# Mutating a nanobody against a Dreissena polymorpha galectin

The target is a galectin from Dreissena polymorpha.

Target sequence: MATVATYPPTPFIYNMGSIYKGKTIFISGFIPPNADRFNVNFESKPWGPDIAFHCDFRVNQNVIVLNSFANNAWGTEERVTKDFPLKPKDFFEMTIRVEKDGFKVSVNNNCHLHYNHRMKPLSQFTHLRIDGSVIIKKVRHQ

Starting nanobody, numbered sequentially along the chain: QVQLVESGGGLVQAGGSLRLSCAASGSNIGYYRNGWYRQAPGKQRELVAAISEFGGTAYADSVKGRFTLSRDNAKNTVYLQMNSLKPEDTAVYYCNVRGGGNYWGQGTQVTVSS

All structures and outcomes here come from computed predictions, and no affinity has been measured.

## Design 1: F54E/T57I/G101L

F54E/T57I/G101L scores far below the starting nanobody, and the prediction finds no reliable way to dock it. In the starting complex, Phe54 of CDR2 lies against the target's Arg37, Asp131 and Gly132, while the binder's Thr57 and Gly101 only graze the surface. Glutamate removes the ring and could put a negative charge beside Asp131, a plausible cause, though three simultaneous mutations leave that uncertain.

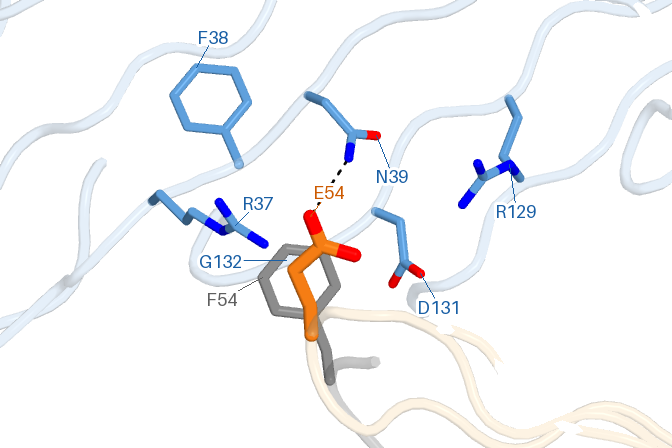
F54E near target Arg37, Asp131 and Gly132, with the old side chain in gray, the new one in orange and target residues in blue. Each close-up shows one of several predicted models, with close polar atoms joined by dashes; the discussion ignores those that don't recur across predictions.

## Design 2: S52R/T57L/R98F

With S52R/T57L/R98F, predicted binding is much weaker than at the start, and no dependable pose emerges. Two hydrogen bond donors are replaced: Ser52 in CDR2, which bonds to target Asp131 and rests on Trp47, and Arg98 in CDR3, which bonds to the backbone of target Pro49. Arginine may be too long for the serine's place, and a phenylalanine side chain cannot form the Pro49 bond.

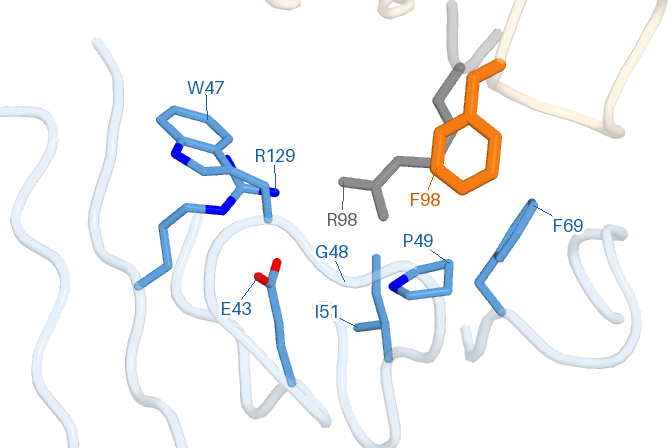
R98F among target residues including Pro49, Phe69 and Arg129.

## Design 3: A50H/I51Y/G101A

A50H/I51Y/G101A comes out far behind the start in the prediction, with its placement unresolved. Ala50 in CDR2 sits directly against the target's Trp47, which the binder's Ile51 only brushes. Histidine may crowd a spot that a methyl group already fills. The starting nanobody remains the best design so far.

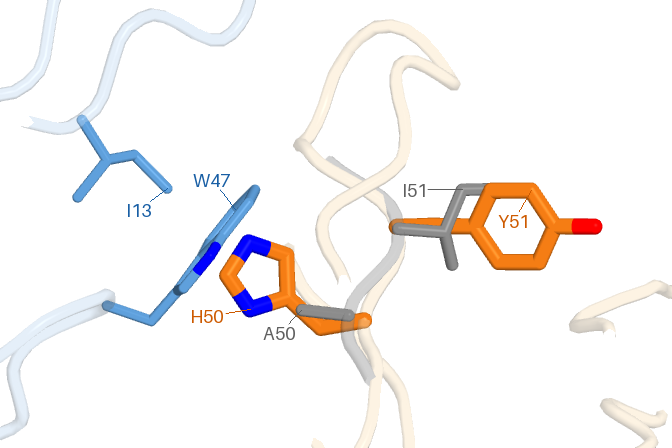
A50H and I51Y, overlaid on the earlier design's pose, with target Ile13 and Trp47.

## Design 4: R33E/A58F

The modelled interaction gets much stronger with R33E/A58F. In CDR1, Arg33 lay against target Trp47 and hydrogen bonded to its backbone. Glu33 also touches and hydrogen bonds to Trp47, and its reversed charge adds a salt bridge with target Arg129. In CDR2, Ala58 reached only Trp47, whereas Phe58 spreads across the target's Ile13, Pro46 and Trp47. The binder's Glu53 also gains a salt bridge with target Arg37.

Charge pairing and broader hydrophobic contact could both contribute, and their shares cannot be separated. Both mutations carry forward.

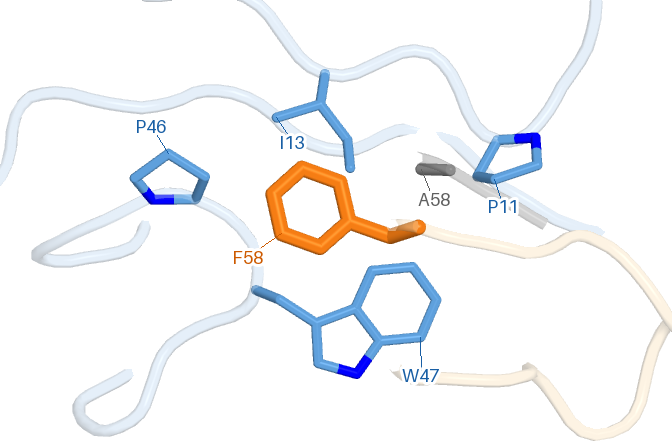
A58F beside target Pro11, Ile13, Pro46 and Trp47.

## Design 5: Y31S/S52G/G56F

Y31S/S52G/G56F is predicted to destabilize the complex considerably compared with the R33E/A58F design. Phe56 in CDR2 gains contact with target Pro11, and Ser31 gives up only a light touch on target Arg37. The clearer loss is at binder position 52, where glycine lacks the hydroxyl that bonded to target Asp131 and hardly reaches Trp47. That may outweigh the new contact.

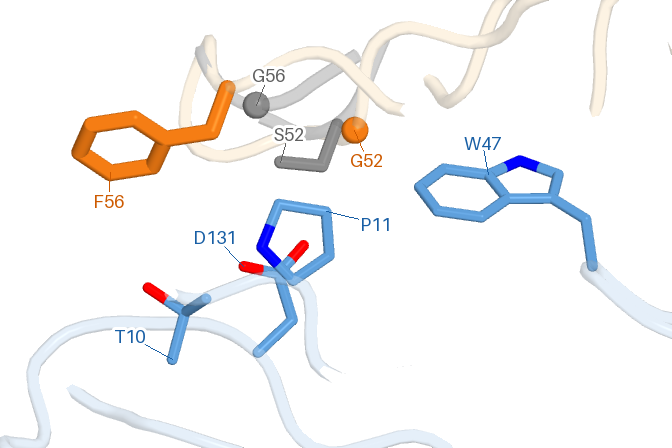
S52G and G56F with target Thr10, Pro11, Trp47 and Asp131.

## Design 6: F54Y/F58V

F54Y/F58V scores well below the best design so far. Tyr54 keeps the same target partners as phenylalanine: Arg37, Asp131 and Gly132. Val58 still meets the target's Ile13 and Trp47, but trades Pro46 for Pro11. A small branched side chain may cover this patch less well than a flat ring, although a cost from the tyrosine hydroxyl cannot be excluded.

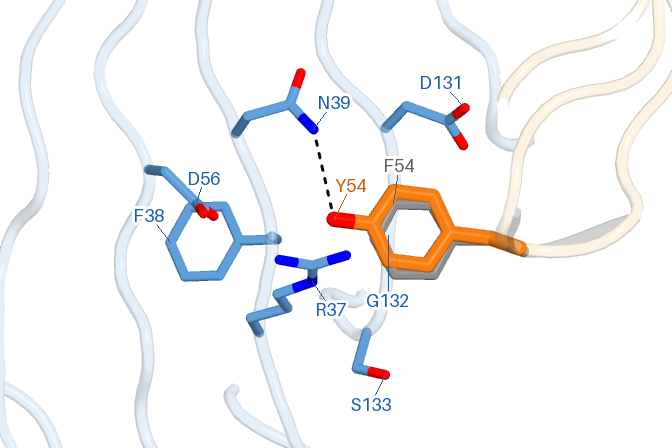
F54Y with nearby target residues including Arg37, Asn39, Asp131 and Gly132.

## Design 7: E33L/F58M

Predicted binding is far weaker with E33L/F58M than with the best design so far. Leu33 still leans on target Trp47, but it can neither hydrogen bond to it nor pair with Arg129. Met58 retains the target's Ile13 and Trp47 and, like valine, misses Pro46. Both side chains are hydrophobic, which suggests that greasiness alone is not enough here.

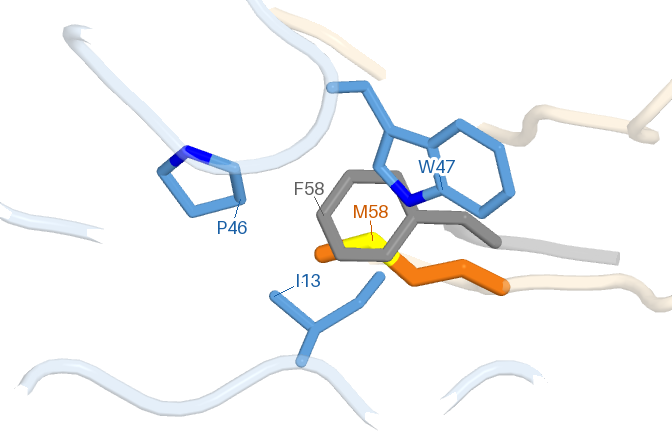
F58M next to target Ile13, Pro46 and Trp47.

## Design 8: Y31L/G101R

Y31L/G101R comes out ahead of the R33E/A58F design in the prediction. Tyr31 in CDR1 only skimmed target Arg37, and Leu31 has no lasting contact. In CDR3, Gly101 just brushed target Trp74, while Arg101 settles against Ala73. On either side, the binder's Gly100 and Asn102 now form backbone-to-backbone hydrogen bonds with target Trp74 and Asn72, respectively.

Replacing a flexible glycine may help CDR3 line up with this target loop, though Leu31 could act indirectly. Both mutations are kept.

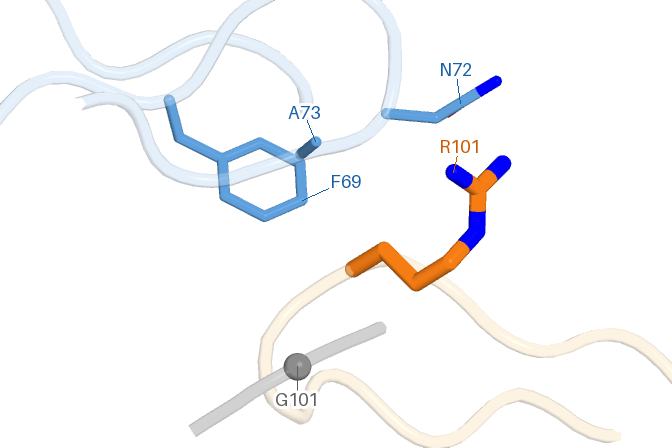
G101R alongside target Phe69, Asn72 and Ala73.

## Design 9: E33P/G99K

E33P/G99K scores below the best design so far, which now includes Leu31 and Arg101. Pro33 scarcely contacts target Trp47 and loses both the hydrogen bond to it and the salt bridge with Arg129. In CDR3, Lys99 makes no persistent contact, and the backbone bonds from binder positions 99 and 100 to target Trp74 disappear. Two parts of the interface suffer at once, so either mutation could be responsible.

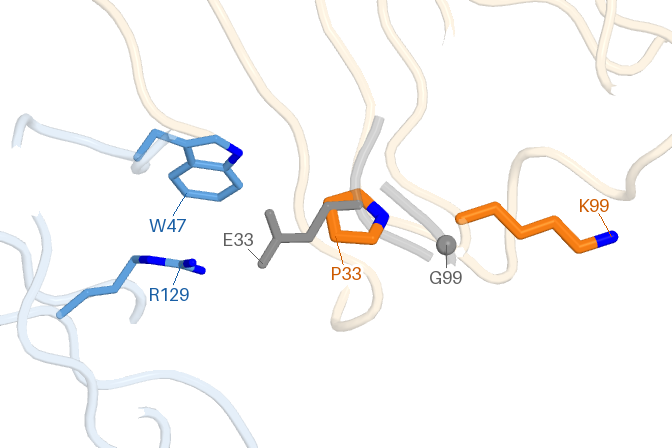
E33P and G99K, shown with target Trp47 and Arg129.

## Design 10: A50Y/S52V

A50Y/S52V falls far behind the best design so far, and the prediction cannot settle on a pose. Both original side chains are small and touch target Trp47. Tyrosine probably needs more room than the binder's Ala50 leaves, echoing the histidine tried there, and valine cannot replace the hydrogen bond from Ser52 to target Asp131.

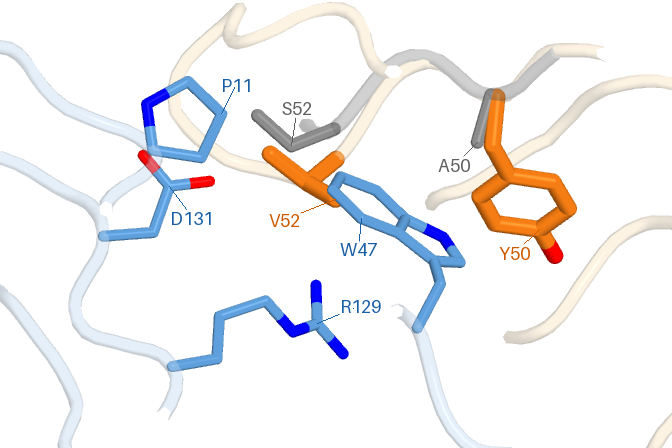
A50Y and S52V, superimposed on the earlier design's pose, with target Pro11, Trp47, Arg129 and Asp131.

## Design 11: G99L/G100D

G99L/G100D leaves predicted binding about level with the best design so far. Leu99 and Asp100 preserve the hydrogen bonds that the two glycines made to target Trp74. Those bonds use the binder's backbone, which may explain why such different side chains are tolerated. Neither mutation is carried forward.

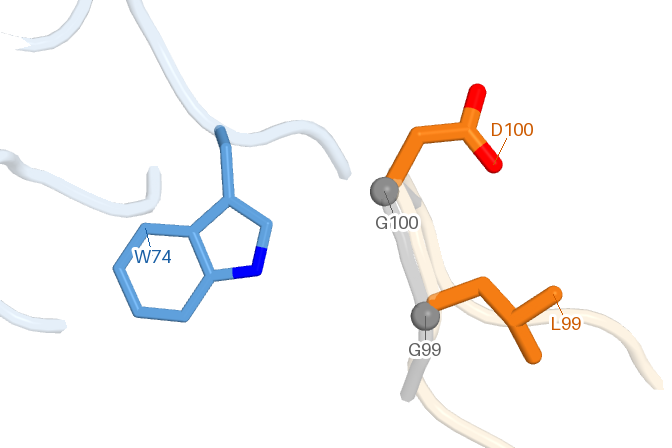
G99L and G100D near target Trp74.

## Design 12: F54E/F58W

F54E/F58W is predicted to destabilize the complex severely relative to the best design so far, leaving no trustworthy pose. As in design 1, glutamate removes the ring that covered target Arg37, Asp131 and Gly132. The repeat strengthens suspicion of Glu54, but Trp58 might also be too bulky for the target's Ile13, Pro46 and Trp47 patch.

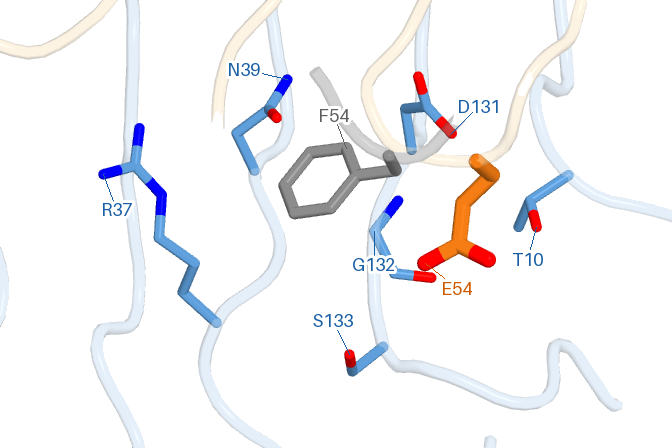
F54E with surrounding target residues including Arg37, Asp131 and Gly132.

## Design 13: G30S/G100D/N102D

G30S/G100D/N102D scores about the same as the best design so far. Position 30 in CDR1 has no stable target contact as either glycine or serine. Asp100 keeps the backbone bond with target Trp74. Asp102 loses the asparagine's side-chain contacts with target Asn72, but holds on to the backbone bond with it and still touches Phe69. The preserved backbone pairing may be what matters most, and these mutations are set aside.

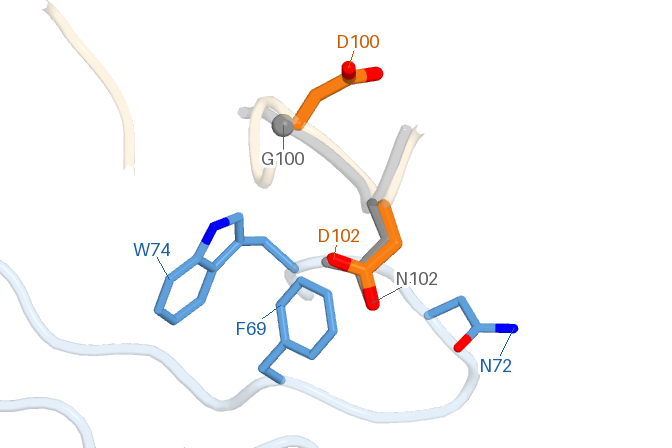
G100D and N102D with target Phe69, Asn72 and Trp74.

## Design 14: G99K/G100D/N102D

The modelled interaction gets stronger with G99K/G100D/N102D than in the best design so far. The two aspartates behave as in design 13, and Lys99 retains the glycine's backbone bond to target Trp74. The binder's Arg98 loses a hydrogen bond to the backbone of target Trp47, but no longer sits close to the like-charged Arg129, which may relieve some repulsion.

The comparison with design 13 points toward Lys99, although that design also carried Ser30. Lysine adds no new contact and scored lower when paired with Pro33, so any benefit may be indirect and depend on its neighbors. All three mutations carry forward.

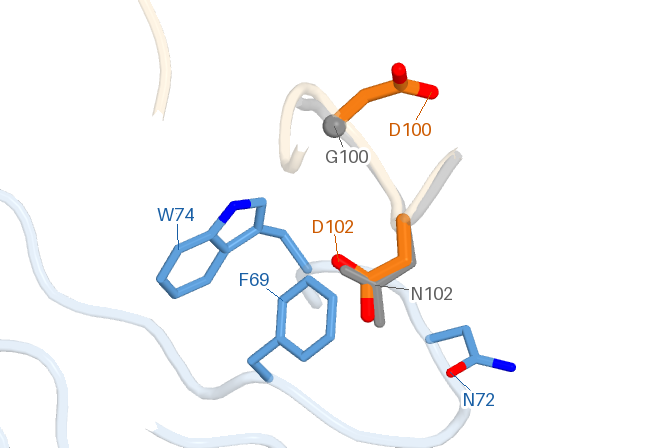
G100D and N102D beside target Phe69, Asn72 and Trp74.

## Design 15: E33D/R98L

E33D/R98L scores far below the newly updated best design so far. Asp33 keeps the salt bridge with target Arg129 and still touches Trp47, but, one carbon shorter than glutamate, it loses the hydrogen bond to Trp47. Leu98 contacts target Phe69 and Trp74 while giving up both the packing against Pro49 and the bond to its backbone. Reach and hydrogen bonding therefore appear to matter at one or both positions.

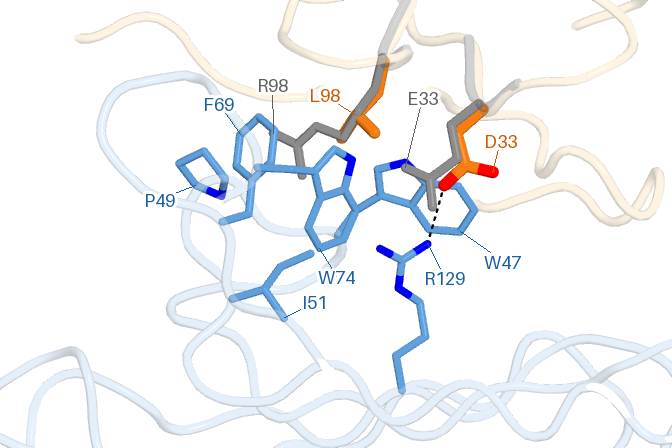
E33D and R98L among target residues including Trp47, Pro49, Phe69 and Arg129.

## Design 16: A50V/G56E/D100S

With A50V/G56E/D100S, predicted binding is much weaker than for the best design so far, and the pose is uncertain. Even valine may be too large where Ala50 meets target Trp47. Glu56 also introduces bulk and charge where glycine only grazed the target's Pro11 and Trp47. Ser100 is a less likely cause, since that position bonds through its backbone.

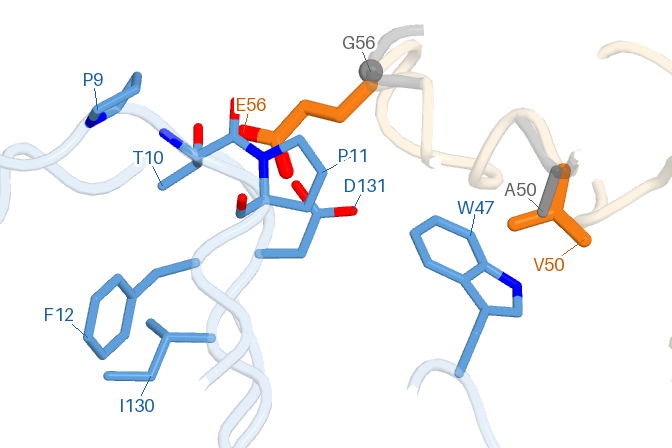
A50V and G56E, placed on the earlier design's pose, with target residues including Pro11, Trp47 and Asp131.

## What this galectin wants from a binder

Design 14 is the best overall, carrying Y31L/R33E/A58F/G99K/G100D/G101R/N102D. It scores far above the starting nanobody, and its interface is predicted with confidence.

Final sequence: QVQLVESGGGLVQAGGSLRLSCAASGSNIGLYENGWYRQAPGKQRELVAAISEFGGTFYADSVKGRFTLSRDNAKNTVYLQMNSLKPEDTAVYYCNVRKDRDYWGQGTQVTVSS

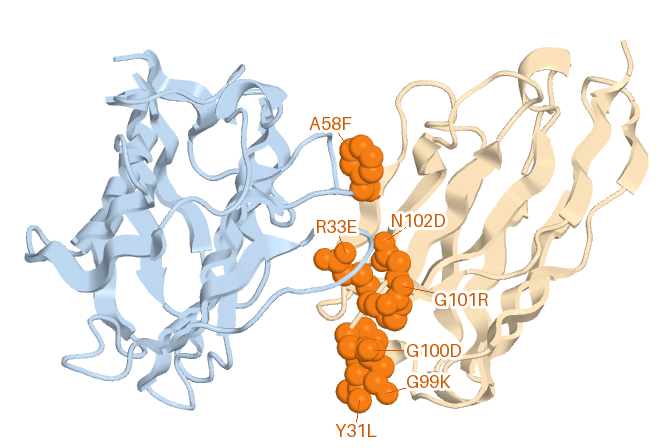
The whole final complex, with the target in pale blue, the binder in pale orange and side chains that differ from the start as orange spheres.

The predictions favor a close fit around the target's Trp47, supplied by binder Glu33, framework Leu47, Ala50, Ser52 and Phe58. Position 33 does best with an acid long enough to hydrogen bond to Trp47 while pairing with target Arg129. Position 58 does best with a phenyl ring that also covers target Ile13 and Pro46. Small residues are favored at 50 and 52, the latter with a hydroxyl for target Asp131. Nearby, binder Phe54 covers target Arg37, Asp131 and Gly132, and Glu53 pairs with Arg37.

In CDR3, the predictions favor Arg98 for its bond to the backbone of target Pro49, and Arg101 against Ala73. Binder positions 99, 100 and 102 hold target Trp74 and Asn72 through backbone hydrogen bonds and accept more varied side chains.

The changes to avoid, judging from designs that always combined mutations, are enlarging Ala50, removing the Ser52 hydroxyl, putting an acid at position 54, and replacing Glu33, Phe58 or Arg98 with side chains that cannot keep their contacts.